# Substitutions in a minibinder against a Desulfurobacteriaceae phosphoesterase

Target phosphoesterase: MKIAVVSDSHDNLSKIEEFAKIVNSEDIDLVIHCGDFVSPFSIKLLLSKLKCDFIGVFGNNDGEVAGLLKISGGLLEKTPIYKEIDGKRFAIMHEPFFVDSLSKSADFDYILYGHTHKLDTRVINGCQIINPGELCGYLTGKSTFVILDTFQRFVEVRVL

Starting binder: GLYLIAEYKETGTKNRIDLDSDVILDYIDPDKLTDDFIYRLEGSERRMTLEEAKELIRQRKANR

None of these binders was made or assayed, so all structures and effects on binding are predictions.

## Y8S/N15V/S44T

Given Y8S/N15V/S44T, the binder was predicted to bind far worse than its parent, the starting design, and no reliable complex emerged. In the parent, Y8 on the first strand lay against target V123 and G126, N15 on the second strand hydrogen-bonded to target Q128, and loop residue S44 made no consistent contact. Serine is much smaller than tyrosine and valine's side chain cannot hydrogen-bond, so either change may have contributed.

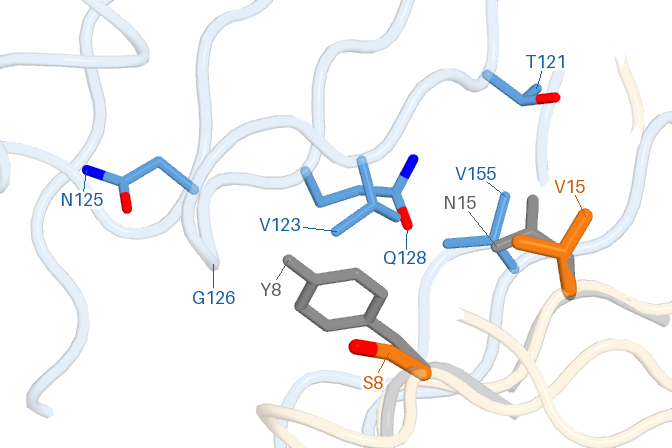
N15V and Y8S near target V123, G126 and Q128, with old side chains gray, new ones orange and target residues blue. Throughout, dashed lines are the polar contacts of just the one model drawn; the discussion ignores those that don't recur across predictions.

## Y8K/K14N/I24T

In the Y8K/K14N/I24T mutant, predicted recognition was much poorer, with no dependable placement on the target. Binder K14 had rested on target F154 while its backbone paired with target R153 and V155, and I24 in the first helix had covered target V157 and V159. Shortening the former and making the latter polar plausibly weakened nonpolar packing, though neither effect was separable from Y8K.

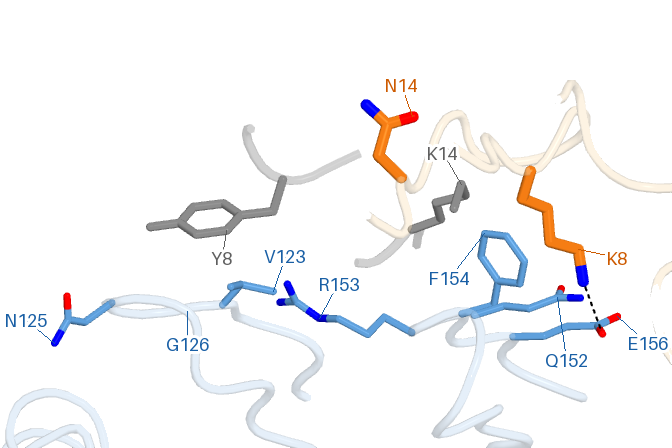
K14N and Y8K near target V123, G126, R153 and F154.

## V23A/D26W/Y27I

For modelled binding, V23A/D26W/Y27I left the binder far inferior to the parent, and its position became uncertain. All three sites lay in the first helix. V23 had contacted target K142 and V159, D26 had grazed target K142, and Y27 had leaned on target L119 while hydrogen-bonding to target T121. Isoleucine could not have kept those bonds.

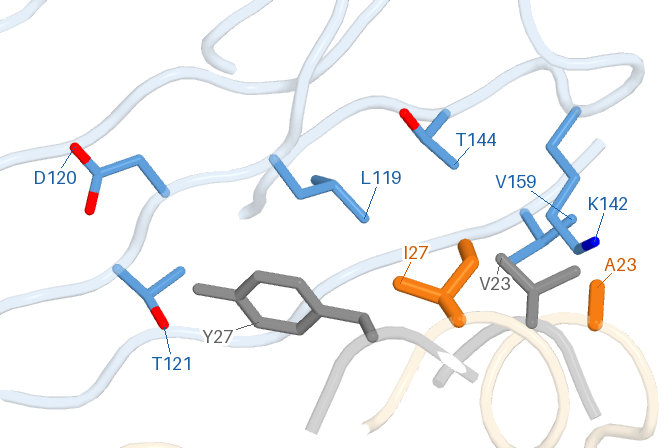
Y27I and V23A near target L119, T121, K142 and V159.

## V23A

The model suggested that V23A alone greatly hindered recognition, again yielding no trustworthy complex. Alanine probably fell short of target V159 and the aliphatic part of target K142, which valine had reached. This substitution could by itself have accounted for the preceding loss.

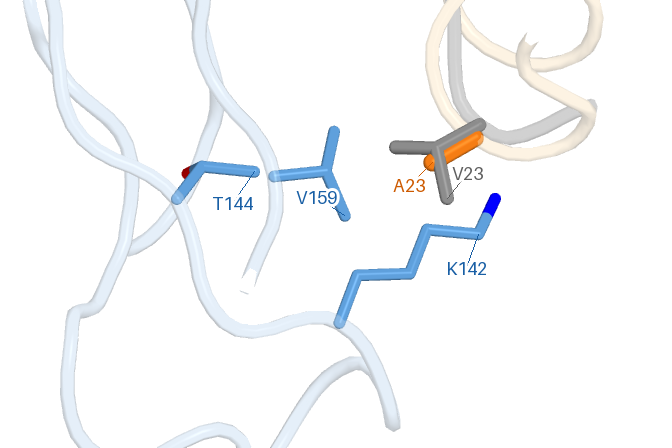
V23A near target K142, T144 and V159.

## Y8N

With Y8N, the binder was expected to bind worse than the parent, and its docking was unresolved. In this background, the small amide apparently did not replace the ring's contact with target V123 and G126.

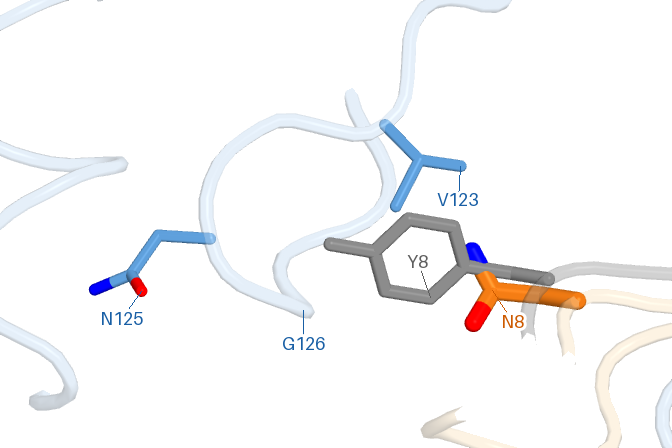
Y8N near target V123, N125 and G126.

## T11H

In the T11H mutant, computed recognition was better, and it became the parent. Binder T11, in the loop between the first two strands, had touched target G126 and formed a backbone hydrogen bond to target R153. Histidine kept the bond but lost the packing, so the contacts did not explain the gain.

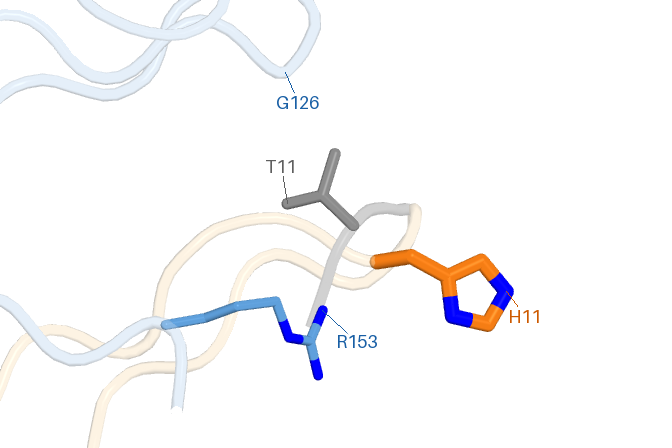
T11H near target G126 and R153.

## Y3M/T13I/N15H

In predicted binding, Y3M/T13I/N15H put the binder far below the parent, without a credible bound structure. Y3 on the first strand had only brushed target E156. On the second strand, T13 had sat against target Q128, while N15 had hydrogen-bonded to that residue and touched target V155. Both second-strand neighbors grew larger, but the loss could not be assigned to any one substitution.

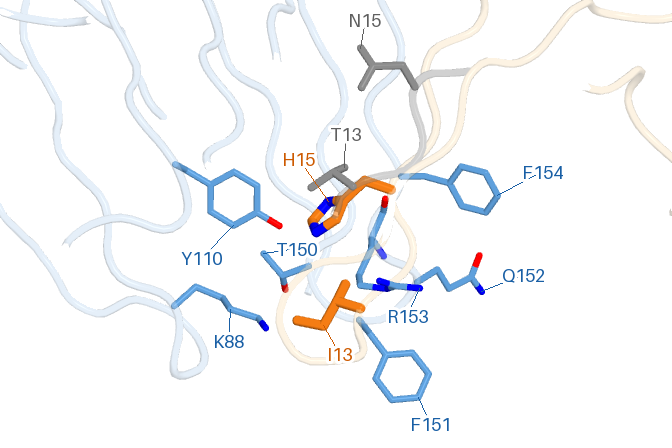
N15H and T13I, superimposed on the parent's pose, with target Y110, Q152, R153 and F154.

## K14F

The model indicated that K14F severely impaired recognition and left the binding mode undefined. It removed a positive charge close to target R153, which might have seemed helpful. However, the binder's lysine had also lain along target F154, and a rigid ring may have fitted poorly there, disturbing the backbone pairing.

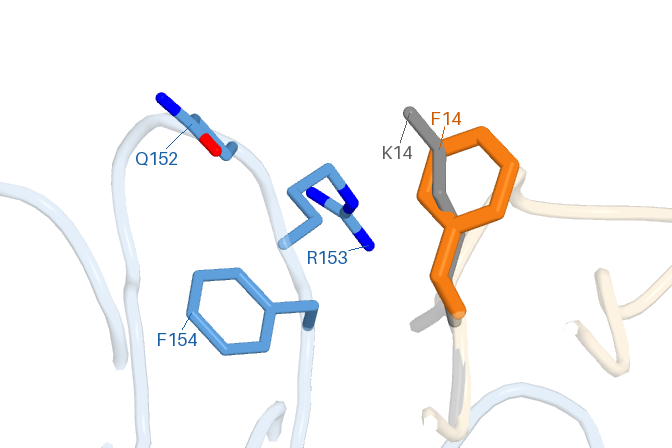
K14F near target Q152, R153 and F154.

## T13I/S21E/I24V

Given T13I/S21E/I24V, the binder was predicted to bind better, and all three substitutions were carried forward. Binder I13 traded threonine's contact with target Q128 for target V123, G126 and R153, a plausible home for a nonpolar side chain. Loop residue E21 settled onto target V159, which serine had scarcely reached, while the smaller V24 released V159 and kept target V157. Binder K14 also gained a hydrogen bond to the backbone of target Q152. No single substitution could be credited, but T13I was evidently acceptable in this combination.

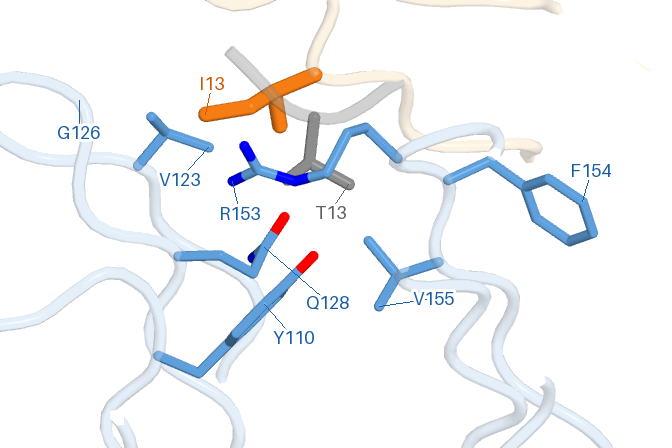
T13I near target V123, G126, Q128 and R153.

## Y3L/I13L/R16K

In the Y3L/I13L/R16K mutant, predicted recognition was much poorer despite the conservative chemistry. Binder L3, like the tyrosine, only skimmed target E156. L13 retained target G126 but lost V123 and R153. On the same strand, K16 kept the backbone pairing with target V155 and touched target F154 and E156, but lacked arginine's salt bridge to E156. Binder H11 gained contact with target G126, while Y8 lost a hydrogen bond to that residue's backbone. Isoleucine's shape and arginine's reach may both have mattered.

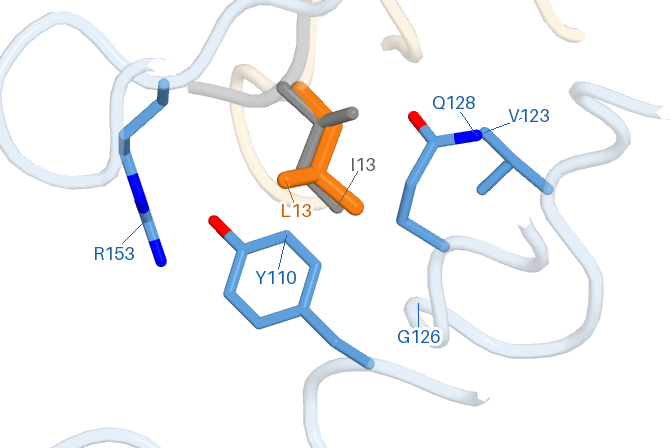
I13L near target V123, G126 and R153.

## E21M/V23F/F37L

For computed binding, E21M/V23F/F37L made the binder far weaker than the parent, with no convincing pose. Binder E21 and V23 had shared target V159, and F37 on the third strand had rested on target V123. Together with V23A, this hinted that position 23 needed a medium-sized side chain, although the other substitutions confounded that reading.

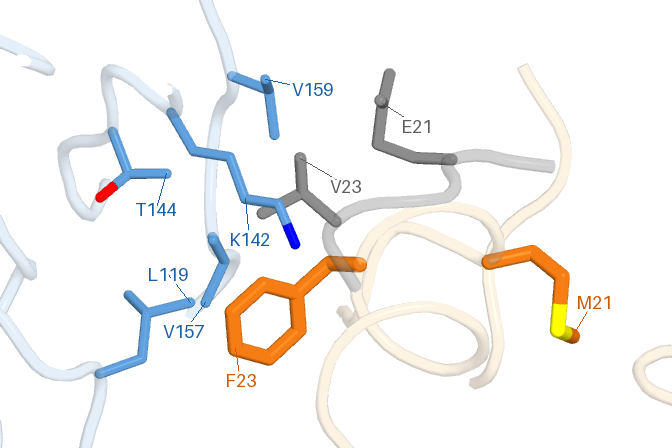
V23F and E21M, superimposed on the parent's pose, with target L119, K142, V157 and V159.

## N15Y/E21L/F37W

The model suggested that N15Y/E21L/F37W strongly hindered recognition, and the binder found no well-defined placement. Tyrosine replaced the binder's compact hydrogen-bonding partner for target Q128, leucine removed a charge beside target V159, and tryptophan added bulk at target V123. Crowding by the larger rings was one possible cause.

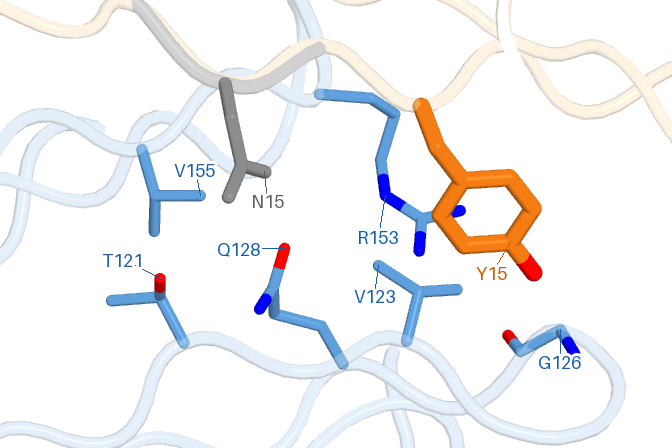
N15Y, superimposed on the parent's pose, with target T121, V123, Q128 and V155.

## Y8Q/V24I/Y27A

With Y8Q/V24I/Y27A, the binder was expected to bind about as well as the parent, which was retained. Binder Q8 only grazed target V123 and G126, losing the hydrogen bond to the latter. A27 kept target L119 but gave up target D120 and the bonds to T121. Binder K14 lost its bond to target Q152, and D26 its salt bridge to target K142.

New packing may have compensated: binder I24 regained target V159, V23 shifted from V159 to target L119, and H11 reached target G126. Neither of these tyrosines was indispensable in this setting.

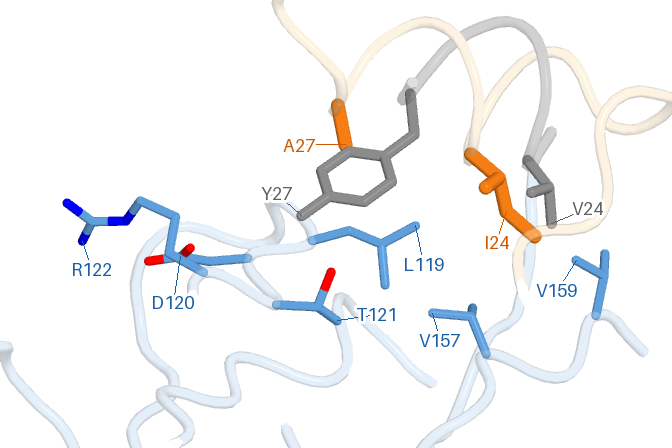
Y27A and V24I near target L119, T121, V157 and V159.

## R16Y/E21H/F37M

In the R16Y/E21H/F37M mutant, modelled recognition was far poorer and the complex was indeterminate. Tyrosine could not reproduce the salt bridge from binder R16 to target E156, echoing R16K. The binder residues facing target V159 and V123 changed too, so the bridge's importance remained an inference.

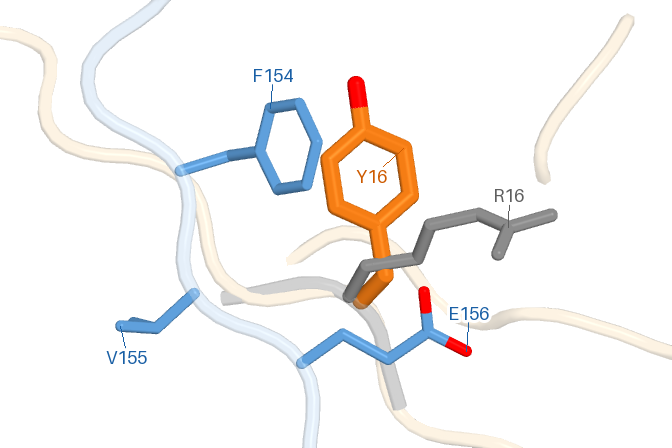
R16Y, superimposed on the parent's pose, with target F154, V155 and E156.

## K14W

In predicted binding, K14W left the binder far behind the parent, with no secure pose. Tryptophan replaced a lysine that had hydrogen-bonded to the backbone of target Q152 and lain against target F154. As with K14F, the site seemed to prefer a slender, flexible chain to an aromatic ring.

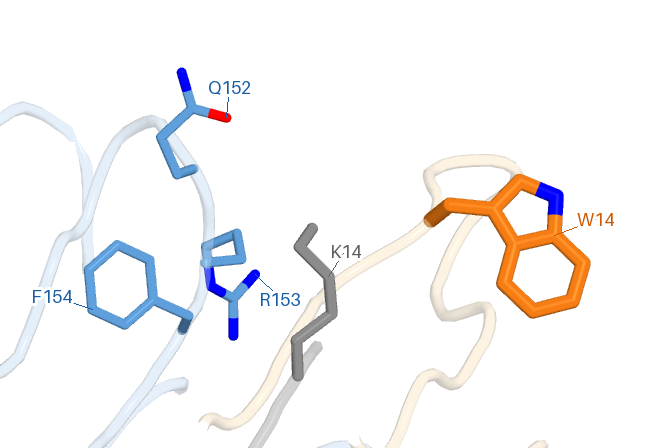
K14W, superimposed on the parent's pose, with target Q152, R153 and F154.

## Y8D/N15H/D22P

The model suggested that Y8D/N15H/D22P enhanced recognition, and the substitutions were kept. Binder H15 preserved the hydrogen bond to target Q128 and added packing on target T121 and V155. D8 made only glancing contact with target V123, but binder H11 now reached target G126 and I13 reached target Q128, perhaps compensating for the missing ring.

Binder position 22 had no lasting target contact before or after, though proline might have stabilized the start of the helix. The substitutions were not separated, and N15H had also appeared in a much poorer mutant, so any benefit probably depended on context.

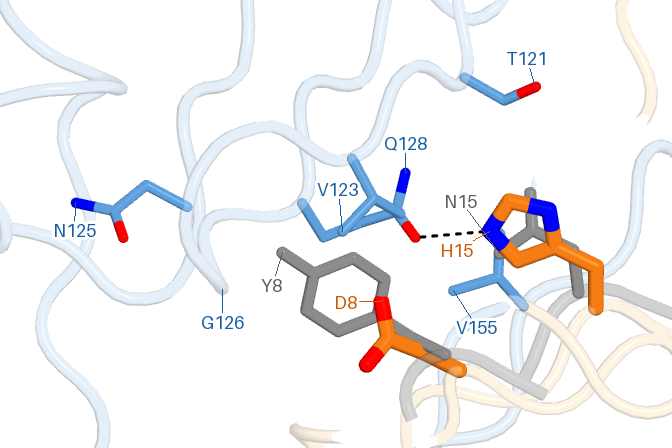
N15H and Y8D near target T121, V123, Q128 and V155.

## The resulting design

The best design overall was: GLYLIAEDKEHGIKHRIDLDEPVVLDYIDPDKLTDDFIYRLEGSERRMTLEEAKELIRQRKANR

It carried Y8D/T11H/T13I/N15H/S21E/D22P/I24V and was predicted to bind far better than the starting design, with a confidently modelled interface.

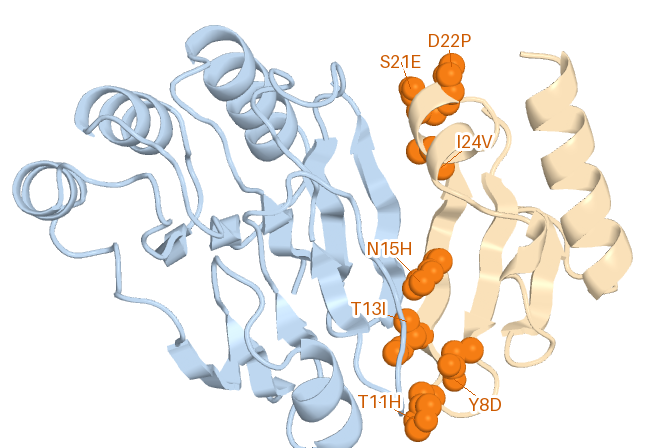
The whole final complex, with the target pale blue, the binder pale orange and side chains that differ from the start as orange spheres.

## What the target wants

The predictions favored a binder strand paired with the backbone of target R153 and V155 through positions 14 and 16. Along it, they favored isoleucine at 13 against target V123 and G126, lysine at 14 over F154, a moderate-sized hydrogen-bonding residue at 15 for Q128, and arginine at 16 for E156. Histidine was preferred to threonine at binder position 11, beside target N125 and G126.

On the binder's helix, they favored valine at 23 against target K142 and V159, with valine or isoleucine at 24 on target V157. Binder E21 on target V159 and F37 on target V123 seemed worth keeping, although replacements at either were tried only in combinations. Binder Y8 and Y27 were replaceable in some combinations, but Y8N alone was unfavorable in the starting design.

The clearest things to avoid, each supported by a single-substitution mutant with a large predicted loss, were an aromatic ring at binder position 14 and alanine at position 23.